Editing a nanobody against the ribonuclease VapC

The target is VapC, a bacterial ribonuclease, and the binder is a nanobody (VHH). All structures and binding effects described here come from modelling, and none has been measured.

Target sequence: MIFVDASALIAIITGEPGADLLADRLESDVDRLCSAMSVWETVAGLSRSYSFAPAAAQLHVERFRAALRLRLVVMGEVEMNLALEAYGRYGRGCHKAALNMGNCFAYGCARAHGARLLYLGEDFAQTDLAWAE

Starting nanobody: EVQLVESGGGLVQPGGSLRLSCAASGGIDSLSIMGWFRQAPGKEREFVAAIIWADGSTAYADSVKGRFTISADNSKNTAYLQMNSLKPEDTAVYYCAKLGVLRGPDWGQGTLVTVSS

Computed backbone of the complex, before any changes:
Amino acid sequence: MIFVDASALIAIITGEPGADLLADRLESDVDRLCSAMSVWETVAGLSRSYSFAPAAAQLHVERFRAALRLRLVVMGEVEMNLALEAYGRYGRGCHKAALNMGNCFAYGCARAHGARLLYLGEDFAQTDLAWAE
Amino acid sequence: EVQLVESGGGLVQPGGSLRLSCAASGGIDSLSIMGWFRQAPGKEREFVAAIIWADGSTAYADSVKGRFTISADNSKNTAYLQMNSLKPEDTAVYYCAKLGVLRGPDWGQGTLVTVSS
Repeated sequence: MIFVDASALIAIITGEPGADLLADRLESDVDRLCSAMSVWETVAGLSRSYSFAPAAAQLHVERFRAALRLRLVVMGEVEMNLALEAYGRYGRGCHKAALNMGNCFAYGCARAHGARLLYLGEDFAQTDLAWAE
Repeated sequence: EVQLVESGGGLVQPGGSLRLSCAASGGIDSLSIMGWFRQAPGKEREFVAAIIWADGSTAYADSVKGRFTISADNSKNTAYLQMNSLKPEDTAVYYCAKLGVLRGPDWGQGTLVTVSS
């Protein structure tokens, strides 16, 4: 089970360095999760990278989610509590990982489902959810 | 893997126009973004324009808005870049890219555009 952070989705869609490794990891598991926050951040990232209008970027991300069978999970009280725990442990001003709100909810959702976290960048690499082969 | 071939580059005077073509050898699926990028001598490659294959939605770098138009012909698996009101600053090698769903971009070999008097 893999929870897909927006950083990984953006990297795959835009073909950033490291995207092929993320694609390999994503293909290794058919049980794939994302959240409303992941989708929102991916749409925002595409809008910034290529200047697409948010509505056009949203339609593209929705087609991408459907093709990859990313299941949208609810961010409820369990996810919120785990996101707040992540903020206290790894958040800005608390830890070198300096997780922001979106990072903390990705962390919380992954923990709530017992999923591995798929990401690109240094933030999550400095947490207990760092990807290990 | 998709093979992309750019054409239509050349020498043009300031204020002139060129139309670039990017022909794909394989199918372009609805999840593809087709893009144009450029690289001037001694500079990094920069984004120019993109089109979402599924619905024809377009996006442009600020430096080319109102002057450049990206379009697509699905029947020919071809993307176009109409470049109007060309400036010396538009001089670069122009690259076509296909951004896929899971795998990194396919790049063309590039076509040179020179804007000079």

Residues are numbered sequentially along each chain, with no antibody numbering scheme.

The starting design sits on a mostly helical surface. Its CDR2, with Ile33 of CDR1 and framework Phe47, gathers around the target's Tyr50, Phe52 and His60. Binder Leu31 and Val101 rest against the helix bearing target Arg63, Phe64 and Ala67, while the far end of CDR3 reaches the target's acidic Asp20, Asp24 and Glu27. Each variant is compared with the baseline, the best design up to that point.

The first variant combines S57W and T58F in CDR2. Both original residues only graze target Phe52, and Ser57 also brushes target Ala56. The pair is predicted to be very damaging, and no reliable pose emerges. Two large rings may be more than this edge can hold, though their effects cannot be separated.

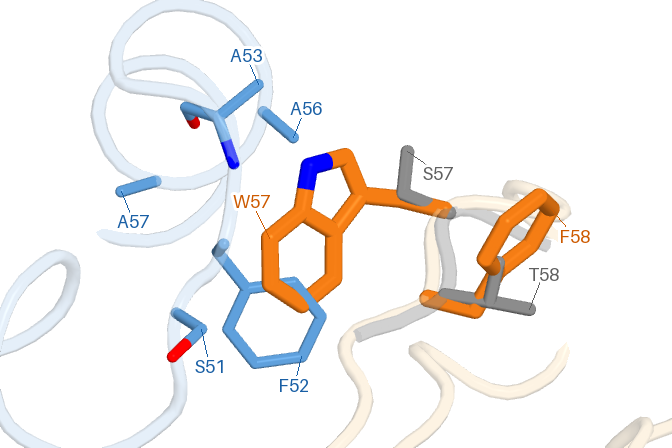
S57W and T58F laid onto the baseline pose near target Ser51, Phe52 and Ala56, with old side chains gray, new ones orange and target residues blue. Only one of the repeated predictions is pictured each time, with dashes for its possible hydrogen bonds; the text follows the consensus of the predictions, so the two can differ.

L31F replaces a CDR1 leucine that lies against target Arg63 and Ala67. Predicted binding is much weaker, with no dependable placement of the nanobody. A rigid ring probably fits this stretch of helix less easily than leucine does.

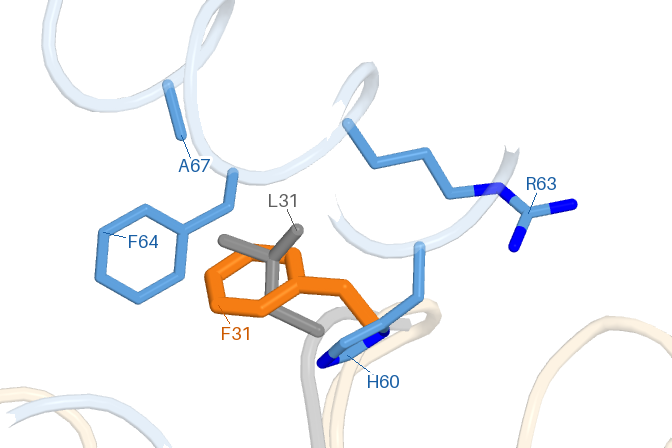
L31F laid onto the baseline pose beside target His60, Arg63, Phe64 and Ala67.

In CDR3, R103L removes an arginine that forms salt bridges with target Asp24 and Glu27, hydrogen-bonds to the Asp20 backbone and rests on Ala23. The edit is predicted to be damaging. Leucine only skims target Gly15 and Asp20, and it has no polar group to offer the acidic patch.

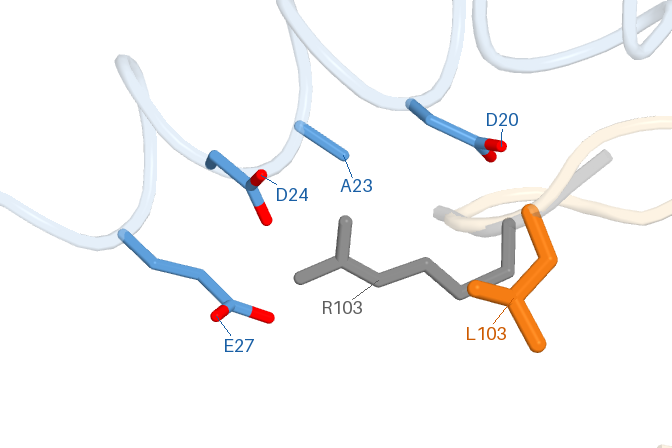
R103L with target Asp20, Ala23, Asp24 and Glu27.

V101I adds one carbon to the CDR3 valine touching target Phe64. Predicted binding becomes far weaker and the pose is uncertain. Isoleucine may put its extra bulk in an awkward direction, but there are no reliable contacts to explain so large an effect.

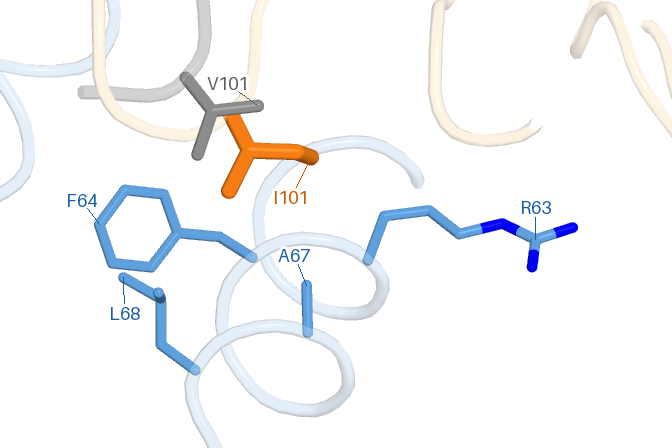
V101I with target Arg63, Phe64, Ala67 and Leu68.

D55Y and A59R come together in CDR2, where Asp55 makes a salt bridge with target Arg63 and Ala59 sits against target Ser51 and Phe52. The combination is predicted to be severely damaging and yields no trustworthy complex. Either the lost charge pair or crowding by the long arginine could be responsible.

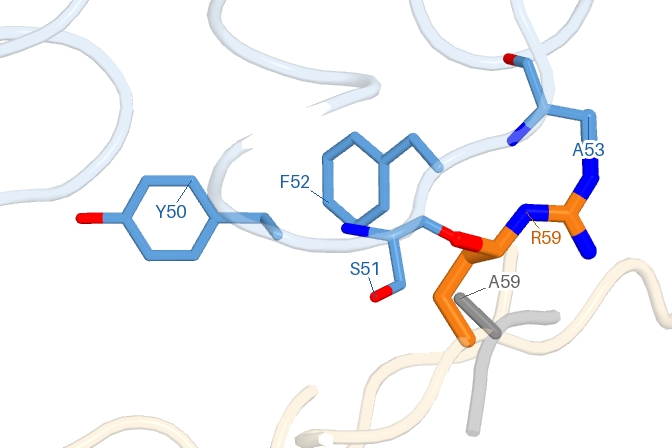
A59R with target Tyr50, Ser51, Phe52 and Ala53.

R103A trims the binder arginine that spans target Asp20, Ala23, Asp24 and Glu27 to a methyl group. Predicted binding is weaker. Alanine keeps only a faint contact with Asp20. Like the leucine result, this suggests that the position needs to reach the carboxylates with a polar group.

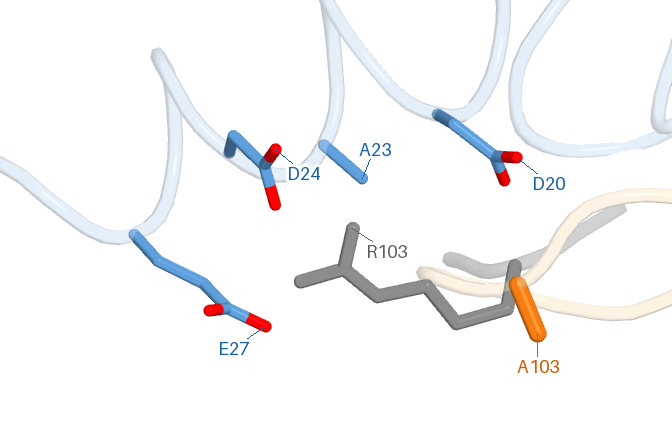
R103A with target Asp20, Ala23, Asp24 and Glu27.

P105D swaps the CDR3 proline resting on target Gly15 for aspartate. This is predicted to be damaging. Aspartate still meets Gly15, but binder Arg103 loses its hydrogen bond to the target's Asp20 backbone and its contact with Ala23. Proline may hold the loop in shape, and a negative charge may be unwelcome near the acidic patch.

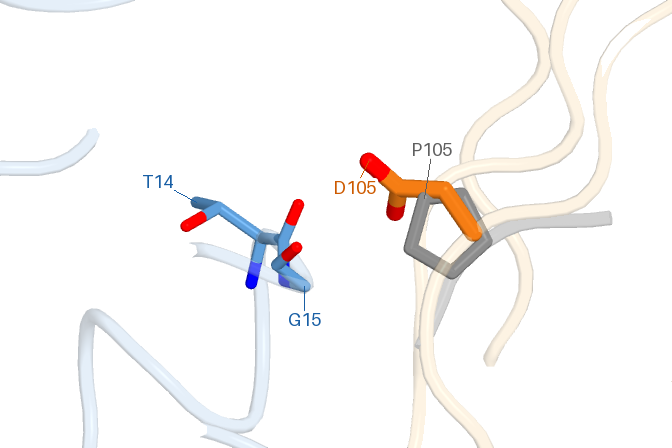
P105D with target Thr14 and Gly15.

L99E puts a carboxylate in place of the CDR3 leucine that contacts target Tyr50. The variant has far weaker predicted binding and no well-defined pose. A likely cause is that the negative charge is partly buried with no partner to compensate it.

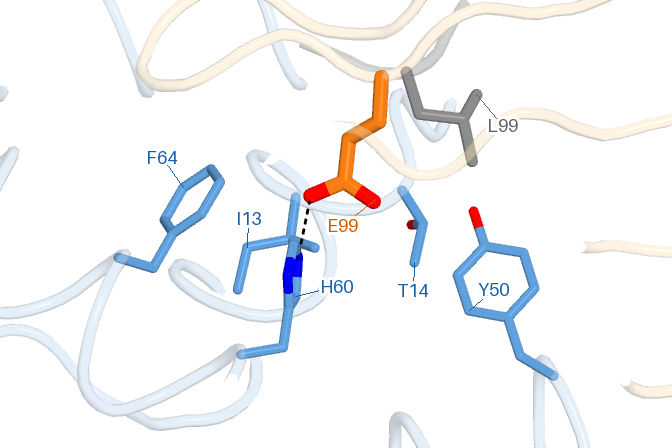
L99E with target Ile13, Thr14, Tyr50, His60 and Phe64.

I51Y alters a CDR2 isoleucine that has only marginal contact with target Phe52. It is predicted to be highly damaging, and the nanobody cannot be placed with confidence. Target contacts do not explain this. The side chain usually points into a nanobody's core, so tyrosine may disturb the support for CDR2.

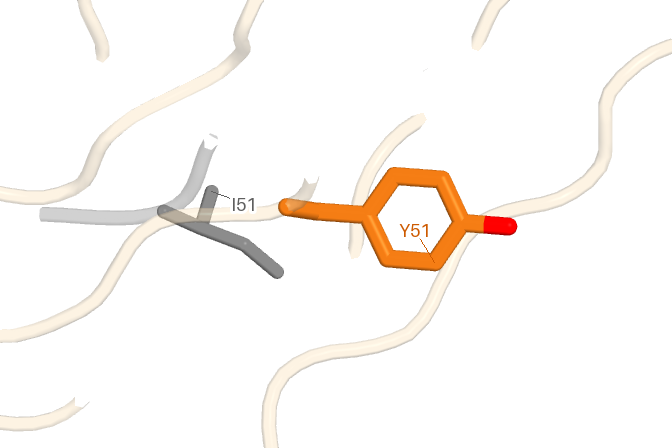
I51Y, with no target residue close enough to be drawn.

I33S shrinks the CDR1 isoleucine nestled among target Tyr50, Phe52 and His60. Predicted binding is much weaker, again without a credible pose. A small polar serine would presumably leave a gap among rings that favor a hydrocarbon partner.

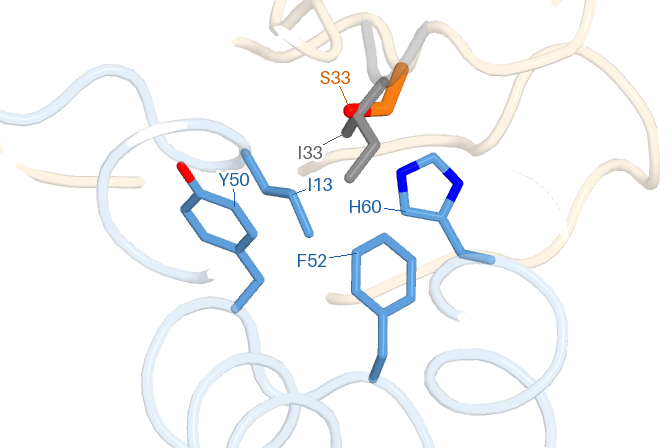
I33S laid onto the baseline pose among target Ile13, Tyr50, Phe52 and His60.

L99K gives a long, positively charged side chain to the CDR3 position where leucine meets target Tyr50. The edit is predicted to be advantageous and joins the baseline. Lysine hydrogen-bonds to the backbone of target Ile12 and runs along Ile13, Thr14 and Gly15. Elsewhere, binder Ile33 loses contact with target Phe52, and binder Ile52 with target Ala56. A target helix ends near Thr14, and the free carbonyls at such an end suit an ammonium group and repel a carboxylate, which could explain both lysine and glutamate.

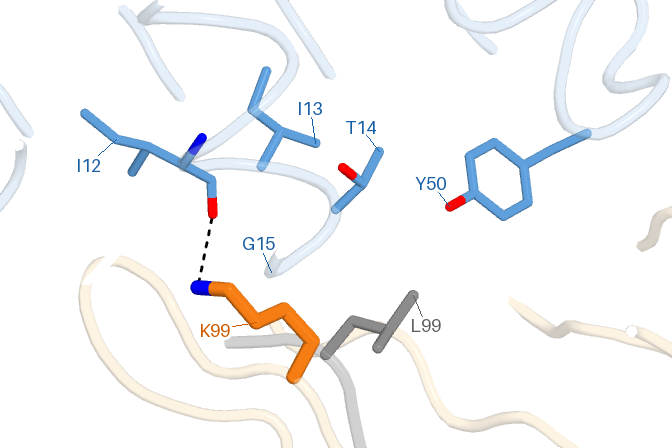
L99K with target Ile12, Ile13, Thr14, Gly15 and Tyr50.

On this baseline, I52V takes one carbon from the CDR2 isoleucine lying against target Phe52 and His60. Predicted binding is far weaker. Valine keeps both partners and binder Val101 gains target Ala67, but binder Ala50, Ala54 and Ala59 lose their contacts with target Phe52, Arg63 and Ser51, respectively. The smaller side chain seems to change how all of CDR2 is seated.

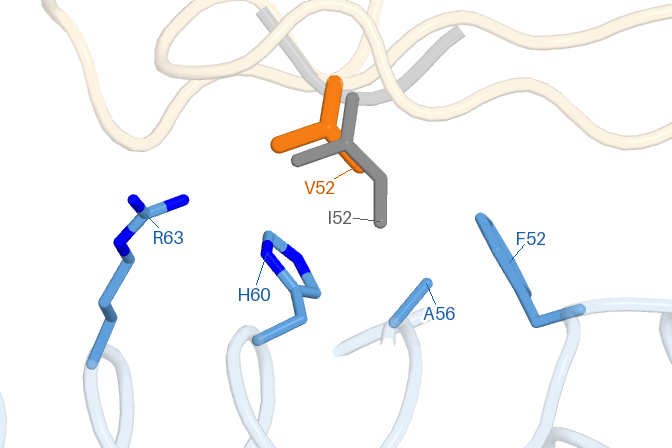
I52V with target Phe52, Ala56, His60 and Arg63.

G104P stiffens CDR3 at a glycine that, in this baseline, lightly touches target Gly15 and Asp20. The change is predicted to be very damaging. Proline rests on Asp20, and binder Ile33 and Leu102 pick up nonpolar contacts, but binder Arg103 loses its salt bridges and its hydrogen bond to the Asp20 backbone. Proline probably bends the loop so that the arginine no longer faces the acids.

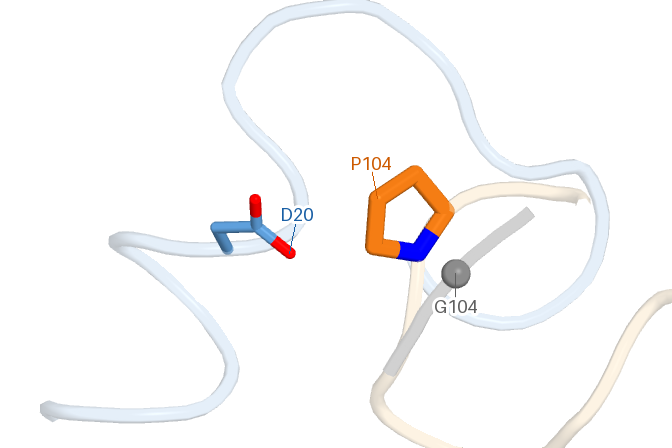
G104P with target Asp20.

V101L and R103Y are made together in CDR3. Val101 now touches target Phe64 and Leu68, and Arg103 engages target Asp20, Ala23, Asp24 and Glu27. Predicted binding is stronger, and both edits are carried forward with Lys99. Leu101 covers target Ala67 as well as Phe64 and Leu68. Tyr103 lies along the arginine's former partners and hydrogen-bonds to Asp24 and Glu27. Binder Leu31 also gains contact with target Ala67, while Asp55 packs less closely against target Arg63.

Leucine branches farther from the backbone than isoleucine, which may help it fit, and tyrosine offers both a broad surface and a polar tip. Neither edit can be credited alone.

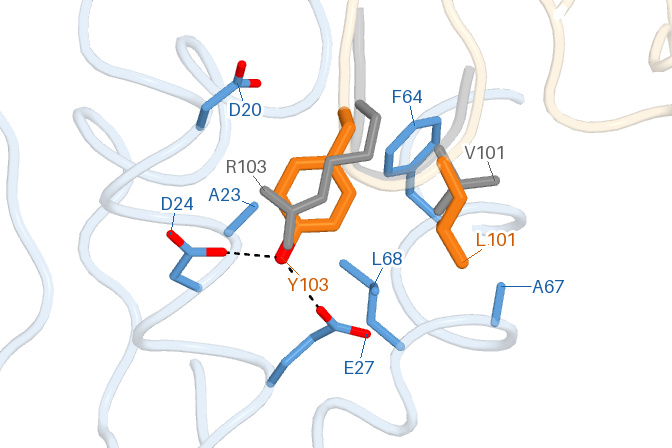
R103Y and V101L with target Asp20, Ala23, Asp24, Glu27, Phe64, Ala67 and Leu68.

A59G removes the CDR2 methyl group that sits against target Ser51 and Phe52. It is predicted to be advantageous and enters the baseline. Glycine itself only brushes target Tyr50, Ser51 and Phe52, but binder Ile33 gains contact with Tyr50 and Phe52, and binder Ala50 with Tyr50. Losing the methyl may let this face of the nanobody settle closer to the rings.

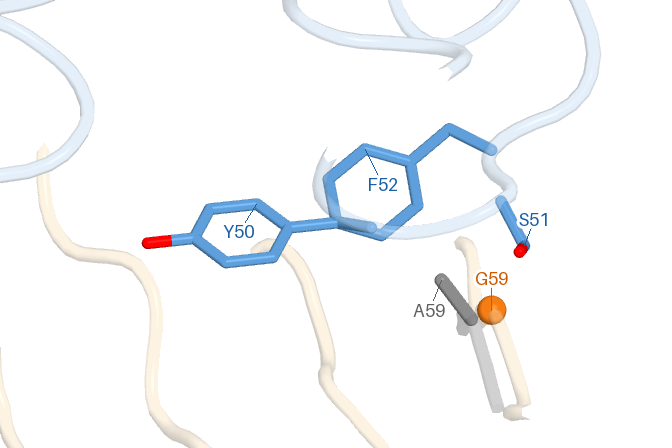
A59G with target Tyr50, Ser51 and Phe52.

Y103S shortens the binder tyrosine that covers target Asp20 and Ala23 and hydrogen-bonds to Asp24 and Glu27. The result is weaker predicted binding. Serine makes no lasting contact, binder Lys99 slips off target Ile13, and the backbone of binder Gly104 loses a hydrogen bond to target Asp20. A hydroxyl apparently helps here only on a side chain long enough to deliver it.

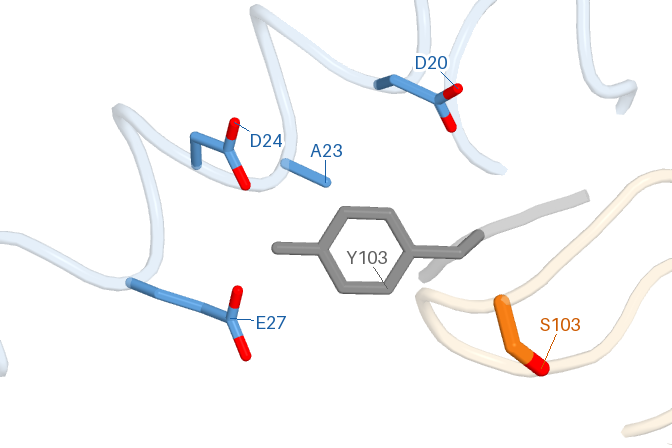
Y103S with target Asp20, Ala23, Asp24 and Glu27.

L101Y places a ring where binder leucine contacts target Phe64, Ala67 and Leu68. The edit is predicted to be tolerated, with about the same binding, and the baseline keeps leucine. Tyrosine stays on Ala67 and Leu68 and hydrogen-bonds to the Ala67 backbone, but it gives up Phe64, and binder Leu102 loses Leu68. The new bond may roughly offset the lost packing.

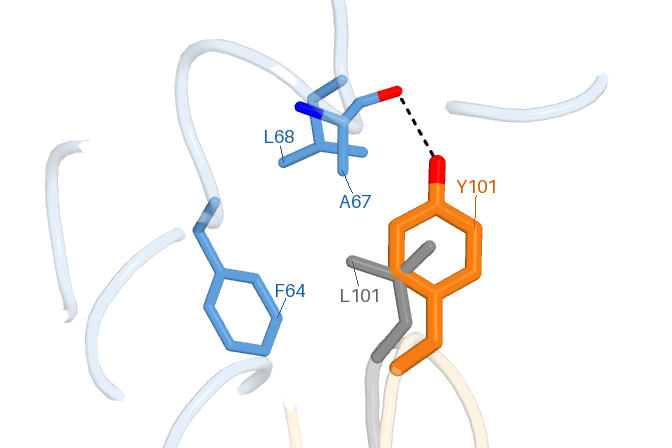
L101Y with target Phe64, Ala67 and Leu68.

S30Q lengthens a CDR1 serine that just grazes target Arg63. Predicted binding is essentially unchanged, so the baseline stays as it is. Glutamine finds no steady partner, which suggests that this position faces mostly solvent.

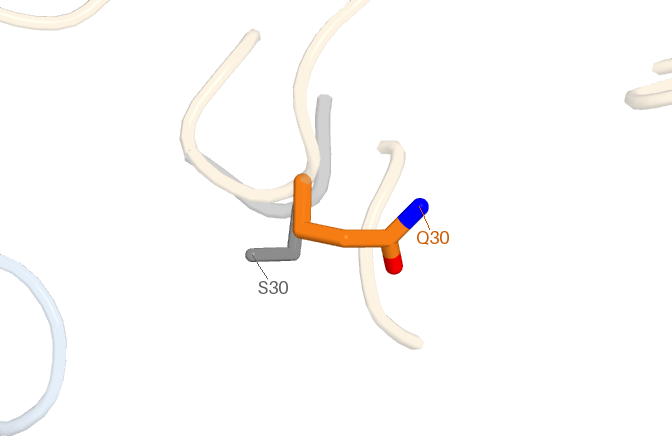
S30Q, with no target residue near enough to be shown.

The best design overall carries A59G, L99K, V101L and R103Y. Its predicted binding is much stronger than that of the starting design, and its interface is modelled with confidence.

Final nanobody: EVQLVESGGGLVQPGGSLRLSCAASGGIDSLSIMGWFRQAPGKEREFVAAIIWADGSTGYADSVKGRFTISADNSKNTAYLQMNSLKPEDTAVYYCAKKGLLYGPDWGQGTLVTVSS

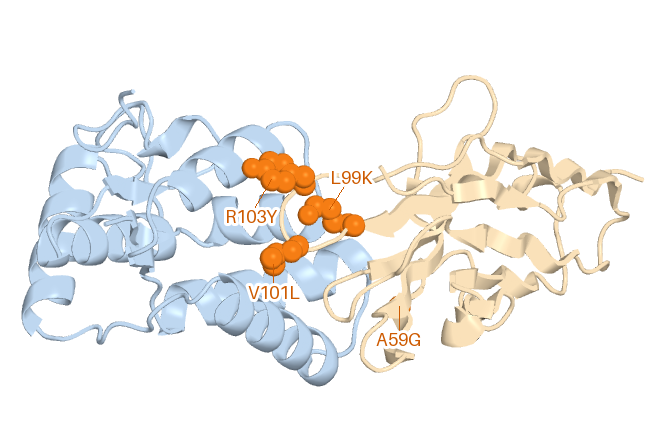
The whole final complex, with the target pale blue, the binder pale orange and the side chains that differ from the start as orange spheres.

Around the target's Tyr50, Phe52 and His60, the predictions favor a close nonpolar fit, with isoleucine at binder positions 33 and 52, supported by Phe47 and Ala50. Glycine is preferred to alanine at binder position 59, beside a hydrogen bond from the backbone of binder Tyr60 to target Ser51. Along the helix from target Arg63 to Leu68, the favored design uses leucines at binder positions 31, 101 and 102 and keeps Asp55 paired with Arg63. Tyrosine serves about as well at 101.

At the polar sites, the predictions favor side chains that are long enough to reach their partners. Lysine at binder position 99 meets the backbone at the target's helix end near Ile12. Tyrosine or arginine at 103 donates hydrogen bonds to target Asp24 and Glu27, with binder Gly104 and Pro105 probably keeping the loop aimed at them.

The predictions argue against shrinking binder Ile33 or Ile52, placing short or purely nonpolar side chains at 103, and introducing acids at 99 or 105. They also disfavor proline at 104, isoleucine at 101, phenylalanine at 31 and the bulky CDR2 replacements tried here, even where the original residue hardly meets the target.